# Minibinder mutations against the quinol monooxygenase YgiN

This site on YgiN, a quinol monooxygenase from Cytophagales, mixes greasy and charged chemistry. Leucines and aromatic rings lie among lysines and acidic side chains, on a surface built partly from helices and partly from strands. A binder has to cover the nonpolar groups without leaving the polar ones short of partners.

Target sequence: MALSTEQAFSQPKPQLVRMAQIVVDPAQLEAYNAALKEEIDASIRLEPGVLTLYAMSEKDNPTHITILEIYADSAAYKAHIQTPHFLKYKTGTKDMVTSLKLVETVPLIPGMKIKE

Starting minibinder: NKKLKKLKKELKDLLFKAQMAYYKSGVEPSKELKKYFKKLNKFAEKFFAGNLSEKEMKEQFNYYKSEFKKIEKKLQ

Structure prediction before any mutation:
């Protein structure tokens, strides 16, 4: 009988963690960043299940953007992609985005929190 | 130039539809959708970089458009 069964079942349910890797048309970068900020601000304010949308660009290549996305669970993610602010962002930036990769991840440390 | 501009717009529309399908699949996209999306992205990179002839652009766009319609029906 495996004594570690209780430890496996007692682990916190993993949050849904994903990275979006985005390349933006350089001529539209300022407009894209503004649209992204508006979407992230609305998501954090209105959706308790959106725990993190942390957007960053490569230091020497600002058109290359990564967003670390953390959702409380699958239901929170499904709700997020149906919101008016998500859809506005996607439709409004459709012609600005030249590449999108959605990187599926597995959290290495379940329940990990971004400190204050 | 006029034909290329229209084709660029159509590819951006196809990319958008594929992206939305991928978002809707959540954390469990099918192997077929993942493979399609990866190949479509590679085609689009070559297209926007100018690394394809206009004939190749048109032929490959028509191929990826047709393949997406098949995927859409399965996502029904």
């Amino acid at each position: 009988m495996a004594l570690s069964t209780e430890q496996a079942f007692s682990q916190p349910k993993p949050q849904l963690v994903r990275m979006a890797q985005i390349v933006v048309d350089p001529a539209q970068l300022e407009a894209y960043n503004a649209a992204l900020k508006e979407e992230i601000d609305a998501s954090i304010r209105l959706e308790p299940g959106v725990l993190t949308l942390y957007a960053m660009s490569e230091k020497d290549n600002p058109t290359h953007i990564t967003i670390l996305e953390i959702y409380a669970d699958s239901a929170a993610y499904k709700a997020h992609i149906q919101t008016p602010h998500f859809l506005k962002y996607k439709t409004g930036t459709k012609d600005m985005v030249t590449s999108l990769k959605l990187v599926e991840t597995v959290p290495l440390i379940p329940g990990m929190k971004i400190k204050e | 130039n006029k034909k290329l501009k229209k084709l660029k717009k159509e590819l951006k529309d196809l990319l958008f539809k594929a992206q939305m399908a991928y978002y809707k699949s959540g954390v469990e996209p099918s192997k077929e959708l993942k493979k399609y999306f990866k190949k479509l992205n590679k085609f689009a990179e070559k297209f926007f970089a100018g690394n394809l002839s206009e004939k190749e652009m048109k032929e490959q766009f028509n191929y990826y458009k047709s393949e997406f319609k098949k995927i859409e029906k399965k996502l029904q």

The binder meets the target through two helices and the loop between them. Each trial makes one mutation in the running best and is compared with it. All structures and effects described here come from computation, and none has been measured in the laboratory.

## Y22→D

Y22→D, in the binder's first helix, leaves predicted binding essentially unchanged. Aspartate touches target L102 as the tyrosine does, which suggests that the ring is dispensable. Binder K34 gains a hydrogen bond to the L102 backbone, while contacts with target I81 and L16 lapse. The starting design remains the running best.

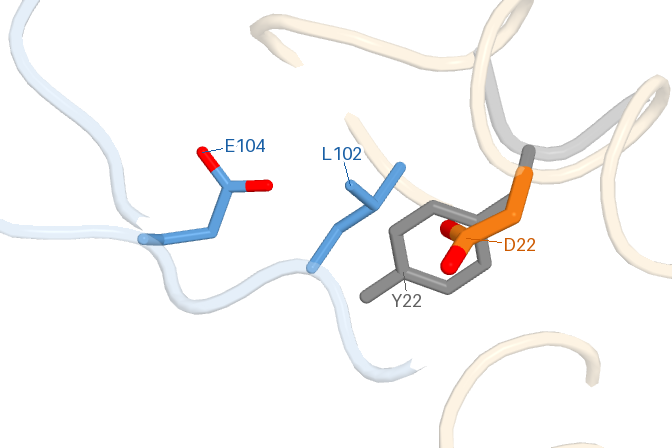
Y22→D beside target L102 and E104, with the old side chain gray, the new one orange and target residues blue. Here and below, any dashes link polar atoms that lie close in one sampled model; the text goes by what most predictions agree on, which may be fewer bonds.

## Y23→F

Y23→F, also in the first helix, is predicted to be neutral. The tyrosine nestles among target I81, F86, K90, L100 and L102, with hydrogen bonds to K90 and, through backbone, to Y77. Phenylalanine keeps F86, K90 and L102 but neither bond, and binder Q19 now bonds to K90. The hydroxyl appears optional, and the mutation is not kept.

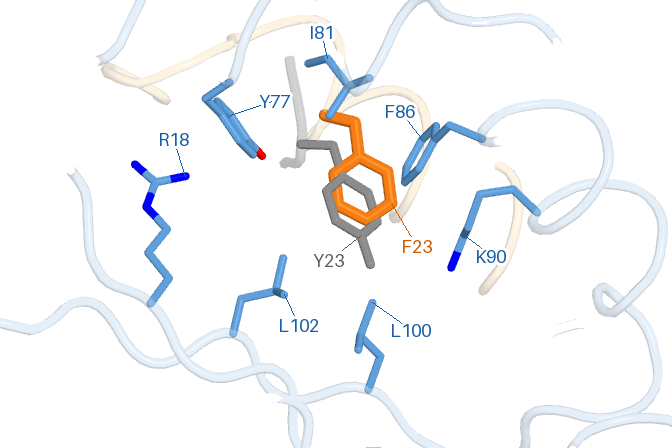
Y23→F among target Y77, I81, F86, K90, L100 and L102.

## F16→Y

With F16→Y in the first helix, computed binding goes down. Phenylalanine lies against target K90, T91 and K94, whereas tyrosine loses T91. Lysine stems offer a nonpolar surface, and the added hydroxyl may keep the ring from settling onto it. F16 stays.

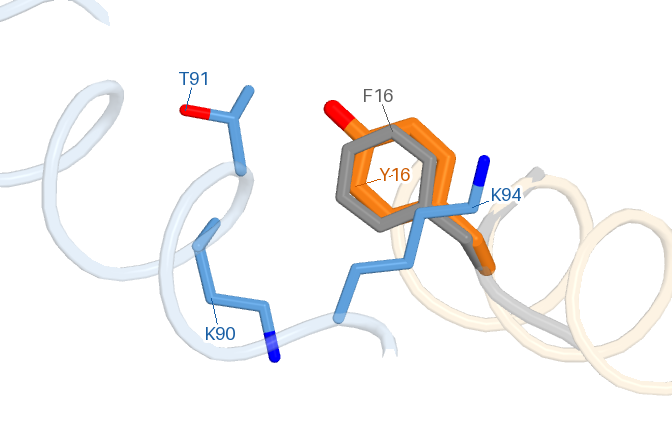
F16→Y against target K90, T91 and K94.

## A44→S

A44→S, in the second helix, is predicted to stabilize the complex greatly. Alanine has no lasting contact with the target, but serine hydrogen-bonds to the backbone of target T98. This small polar group probably helps pin the helix to the strand, even though binder Y23 gives up its bonds to target Y77 and K90. The variant becomes the running best.

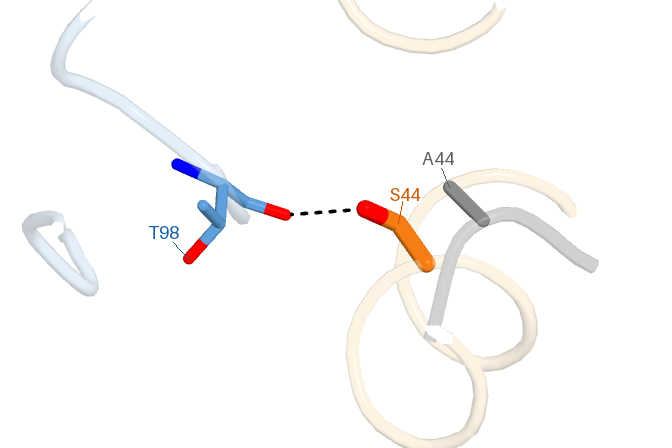
A44→S next to target T98.

## N41→Q

Computed binding goes down sharply with N41→Q, in the second helix. Both amides touch target L100 and hydrogen-bond to its backbone, so the contacts do not explain the drop. The longer side chain may make the same bond with more strain. N41 is retained.

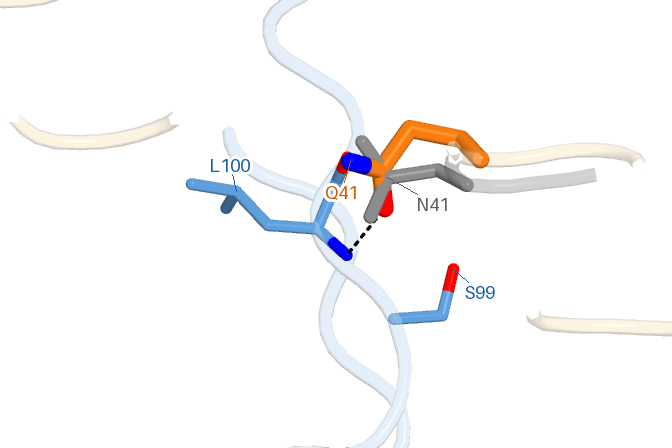
N41→Q near target S99 and L100.

## F37→L

F37→L, a turn earlier in the same helix, is expected to reduce affinity substantially. The ring rests on target L100, which leucine only grazes. Binder N41 also loses its side-chain contact with L100, and binder E45 lets go of target S99. New hydrogen bonds from binder Y22 and Y23 apparently do not compensate, and the mutation is dropped.

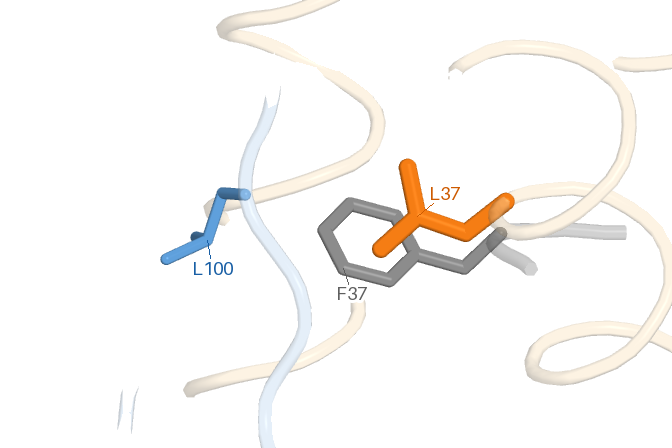
F37→L facing target L100.

## Y22→K

Y22→K is predicted to be strongly deleterious. Lysine keeps the contact with target L102, bonds to its backbone and forms a salt bridge with target E104. However, it also brings positive charge close to target R18, and binder K34 loses its own bridge to E104. Since aspartate is tolerated here, the charge is a likelier cause than the missing ring. The running best stands.

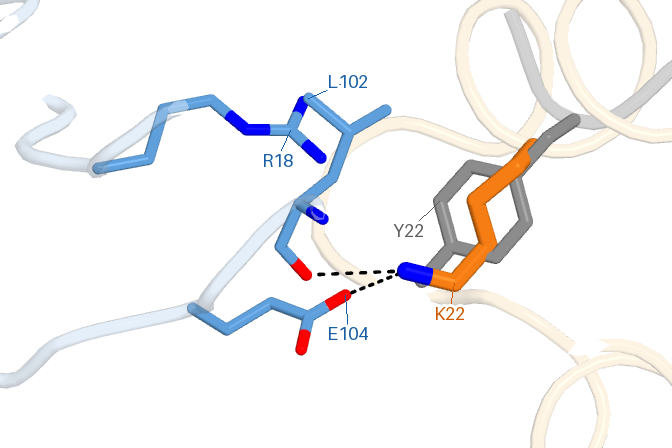
Y22→K among target R18, L102 and E104.

## L15→E

Predicted binding is reduced by L15→E, in the first helix. Leucine leans on target T98 in the running best, while glutamate finds no consistent partner. Binder K12 also shifts its backbone hydrogen bond from target D95 to V97. Losing the nonpolar contact plausibly accounts for the decline, and L15 is kept.

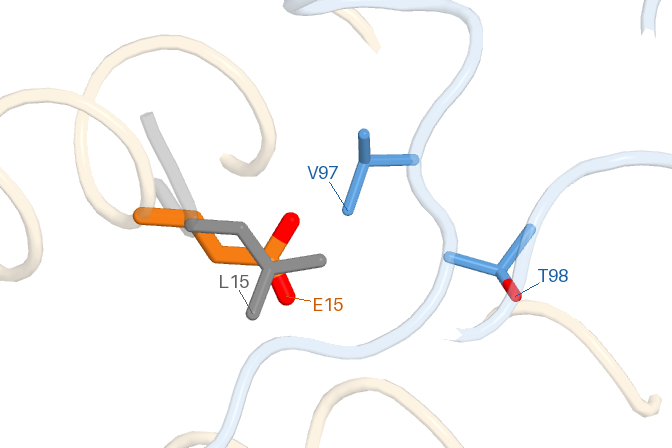
L15→E near target V97 and T98.

## P29→Y

P29→Y, in the binder's loop, is predicted to destabilize the complex severely. Proline just brushes target E104 and tyrosine contacts it more fully, so the contacts offer no clear explanation. Proline restricts the backbone and may be needed to shape the loop. It stays in place.

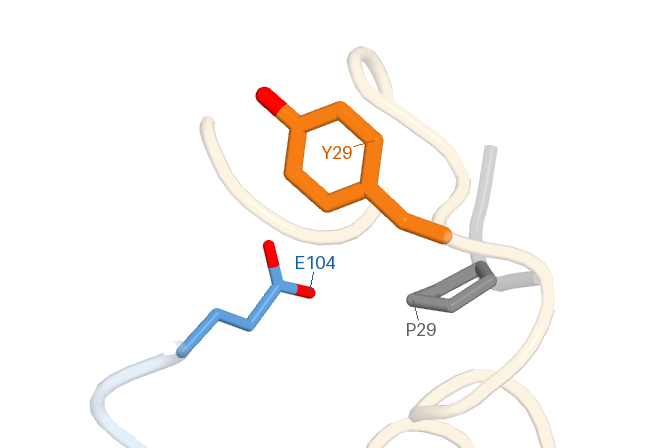
P29→Y beside target E104.

## F16→Q

F16→Q is expected to reduce affinity drastically. With the ring gone from target K90, T91 and K94, the binder can no longer be placed reliably, so its new contacts are unknown. Together with the tyrosine result, this suggests that the position needs a wholly nonpolar side chain. The mutation is discarded.

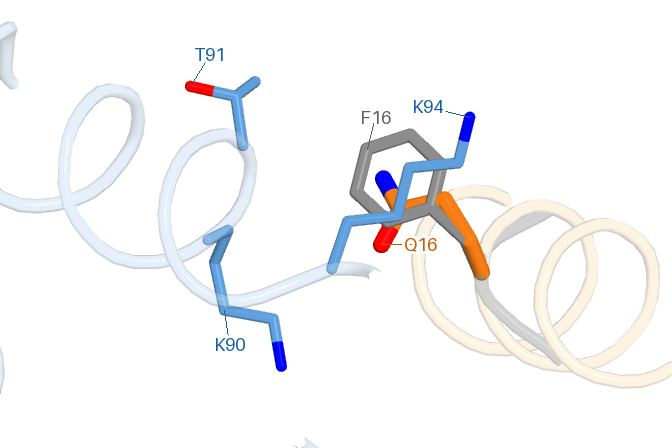
F16→Q, laid onto the earlier design's pose, with target K90, T91 and K94.

## N41→W

For N41→W, predicted binding is greatly reduced, and the binder's position becomes uncertain. Tryptophan probably cannot fit where asparagine reaches the backbone of target L100. Both larger replacements fare poorly, which points to a tight limit on size. The running best keeps N41.

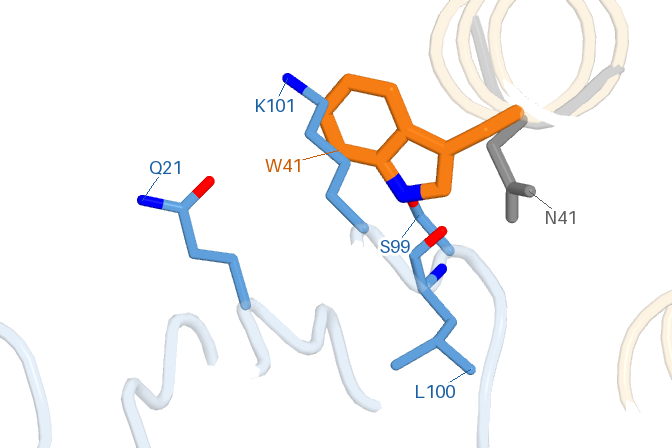
N41→W, laid onto the earlier design's pose, with target Q21, S99, L100 and K101.

## E45→K

E45→K, in the second helix, makes computed binding go down steeply. Glutamate lies against target S99, hydrogen-bonds to it and forms a salt bridge with target K101. Lysine maintains none of these contacts and is probably repelled by K101. It is not carried forward.

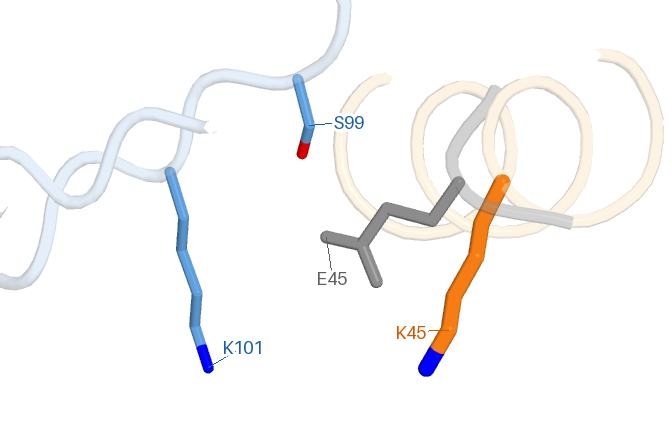
E45→K opposite target S99 and K101.

## E45→R

E45→R is predicted to be highly deleterious. Arginine only skims target S99, losing both the hydrogen bond and the bridge to target K101. The matching results for the two bases suggest that this position needs its negative charge. E45 remains.

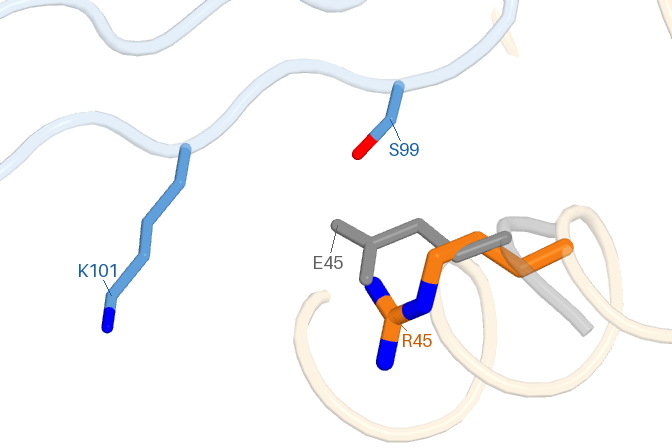
E45→R opposite target S99 and K101.

## V27→P

V27→P, in the loop, is expected to enhance affinity. Valine touches target L16, S74 and Y77, and proline keeps L16 and Y77 while exchanging S74 for K78. Its ring may fit this patch better, or stiffen the loop in a suitable shape. The new running best carries A44→S and V27→P.

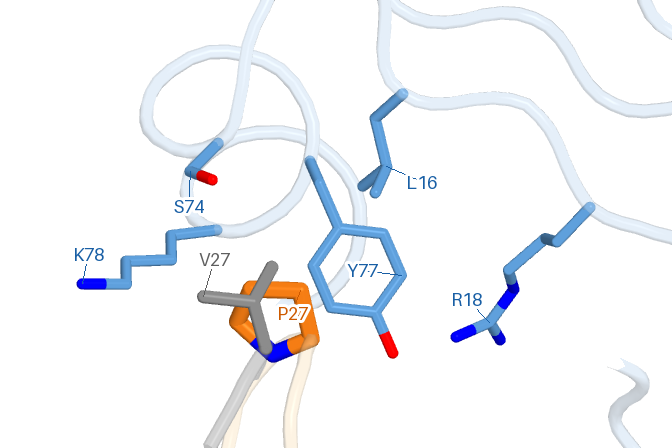
V27→P among target L16, R18, S74, Y77 and K78.

## F37→I

Predicted binding is about unchanged with F37→I. Like leucine, isoleucine makes only faint contact with target L100, and binder N41 and E45 again lose interactions. Binder Y22 gains a backbone bond to target L102, as before, and also reaches target K101. The contacts do not clearly explain why the two isomers differ, and they are tested in different backgrounds. F37 is retained.

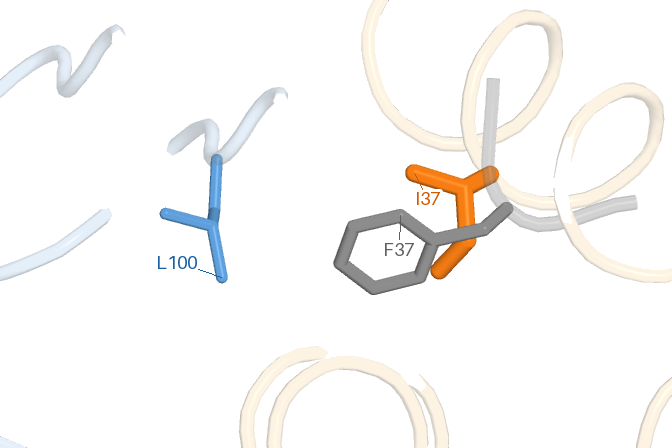
F37→I facing target L100.

## K42→D

K42→D, in the second helix, is predicted to be beneficial. Lysine has no persistent target partner, whereas aspartate forms a salt bridge with target K101, and binder N41 comes into contact with K101 too. A second acid alongside binder E45 likely suits this positive spot. The mutation joins the running best.

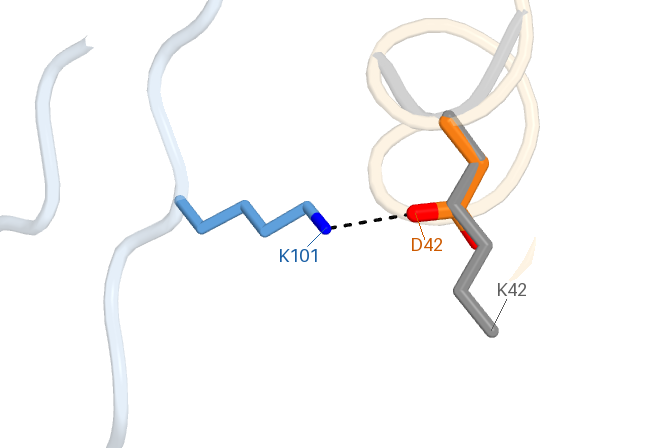
K42→D beside target K101.

## Y23→W

Y23→W is predicted to destabilize the complex. Tryptophan keeps target I81, F86 and L102 and adds Y77, but loses K90 and L100. Binder N41 also parts from target K101. Given that phenylalanine is tolerated, the double ring may be too bulky to sit properly. Y23 stays.

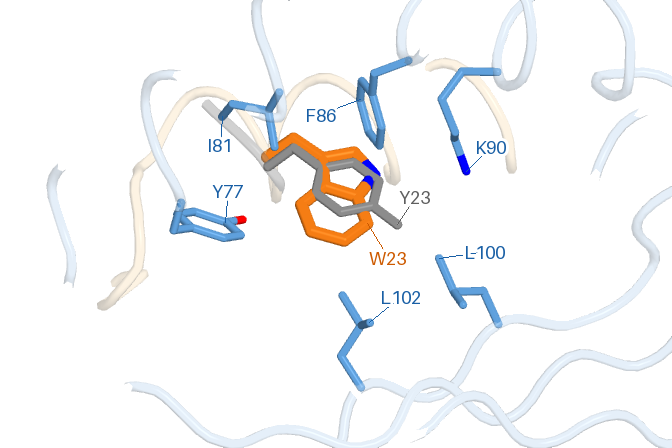
Y23→W among target Y77, I81, F86, K90, L100 and L102.

## The resulting design

The best design overall combines A44→S, V27→P and K42→D. Its computed binding is far better than that of the starting design, and its interface is modelled with confidence.

Final sequence: NKKLKKLKKELKDLLFKAQMAYYKSGPEPSKELKKYFKKLNDFSEKFFAGNLSEKEMKEQFNYYKSEFKKIEKKLQ

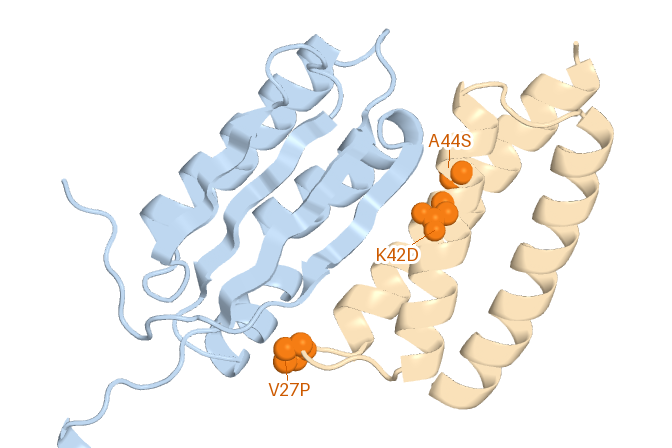
The whole final complex, with the target pale blue, the binder pale orange and the side chains that differ from the start as orange spheres.

## What the target wants from a binder

On the first helix, the predictions favor phenylalanine at 16 against target K90, T91 and K94, and leucine at 15 against target T98. Position 23 suits a single aromatic ring near target F86 and L102. Position 22 accepts tyrosine or aspartate. In the loop, proline is favored at both 27 and 29.

On the second helix, they favor short polar side chains that bond to the target's strand backbone: asparagine at 41 for L100 and serine at 44 for T98. Acids at 42 and 45 complement target K101. Position 37 accepts phenylalanine or isoleucine beside target L100.

The changes predicted to hurt are positive charge at binder positions 22 and 45, added polarity at 15 and 16, extra bulk at 23, 29 and 41, and leucine at 37.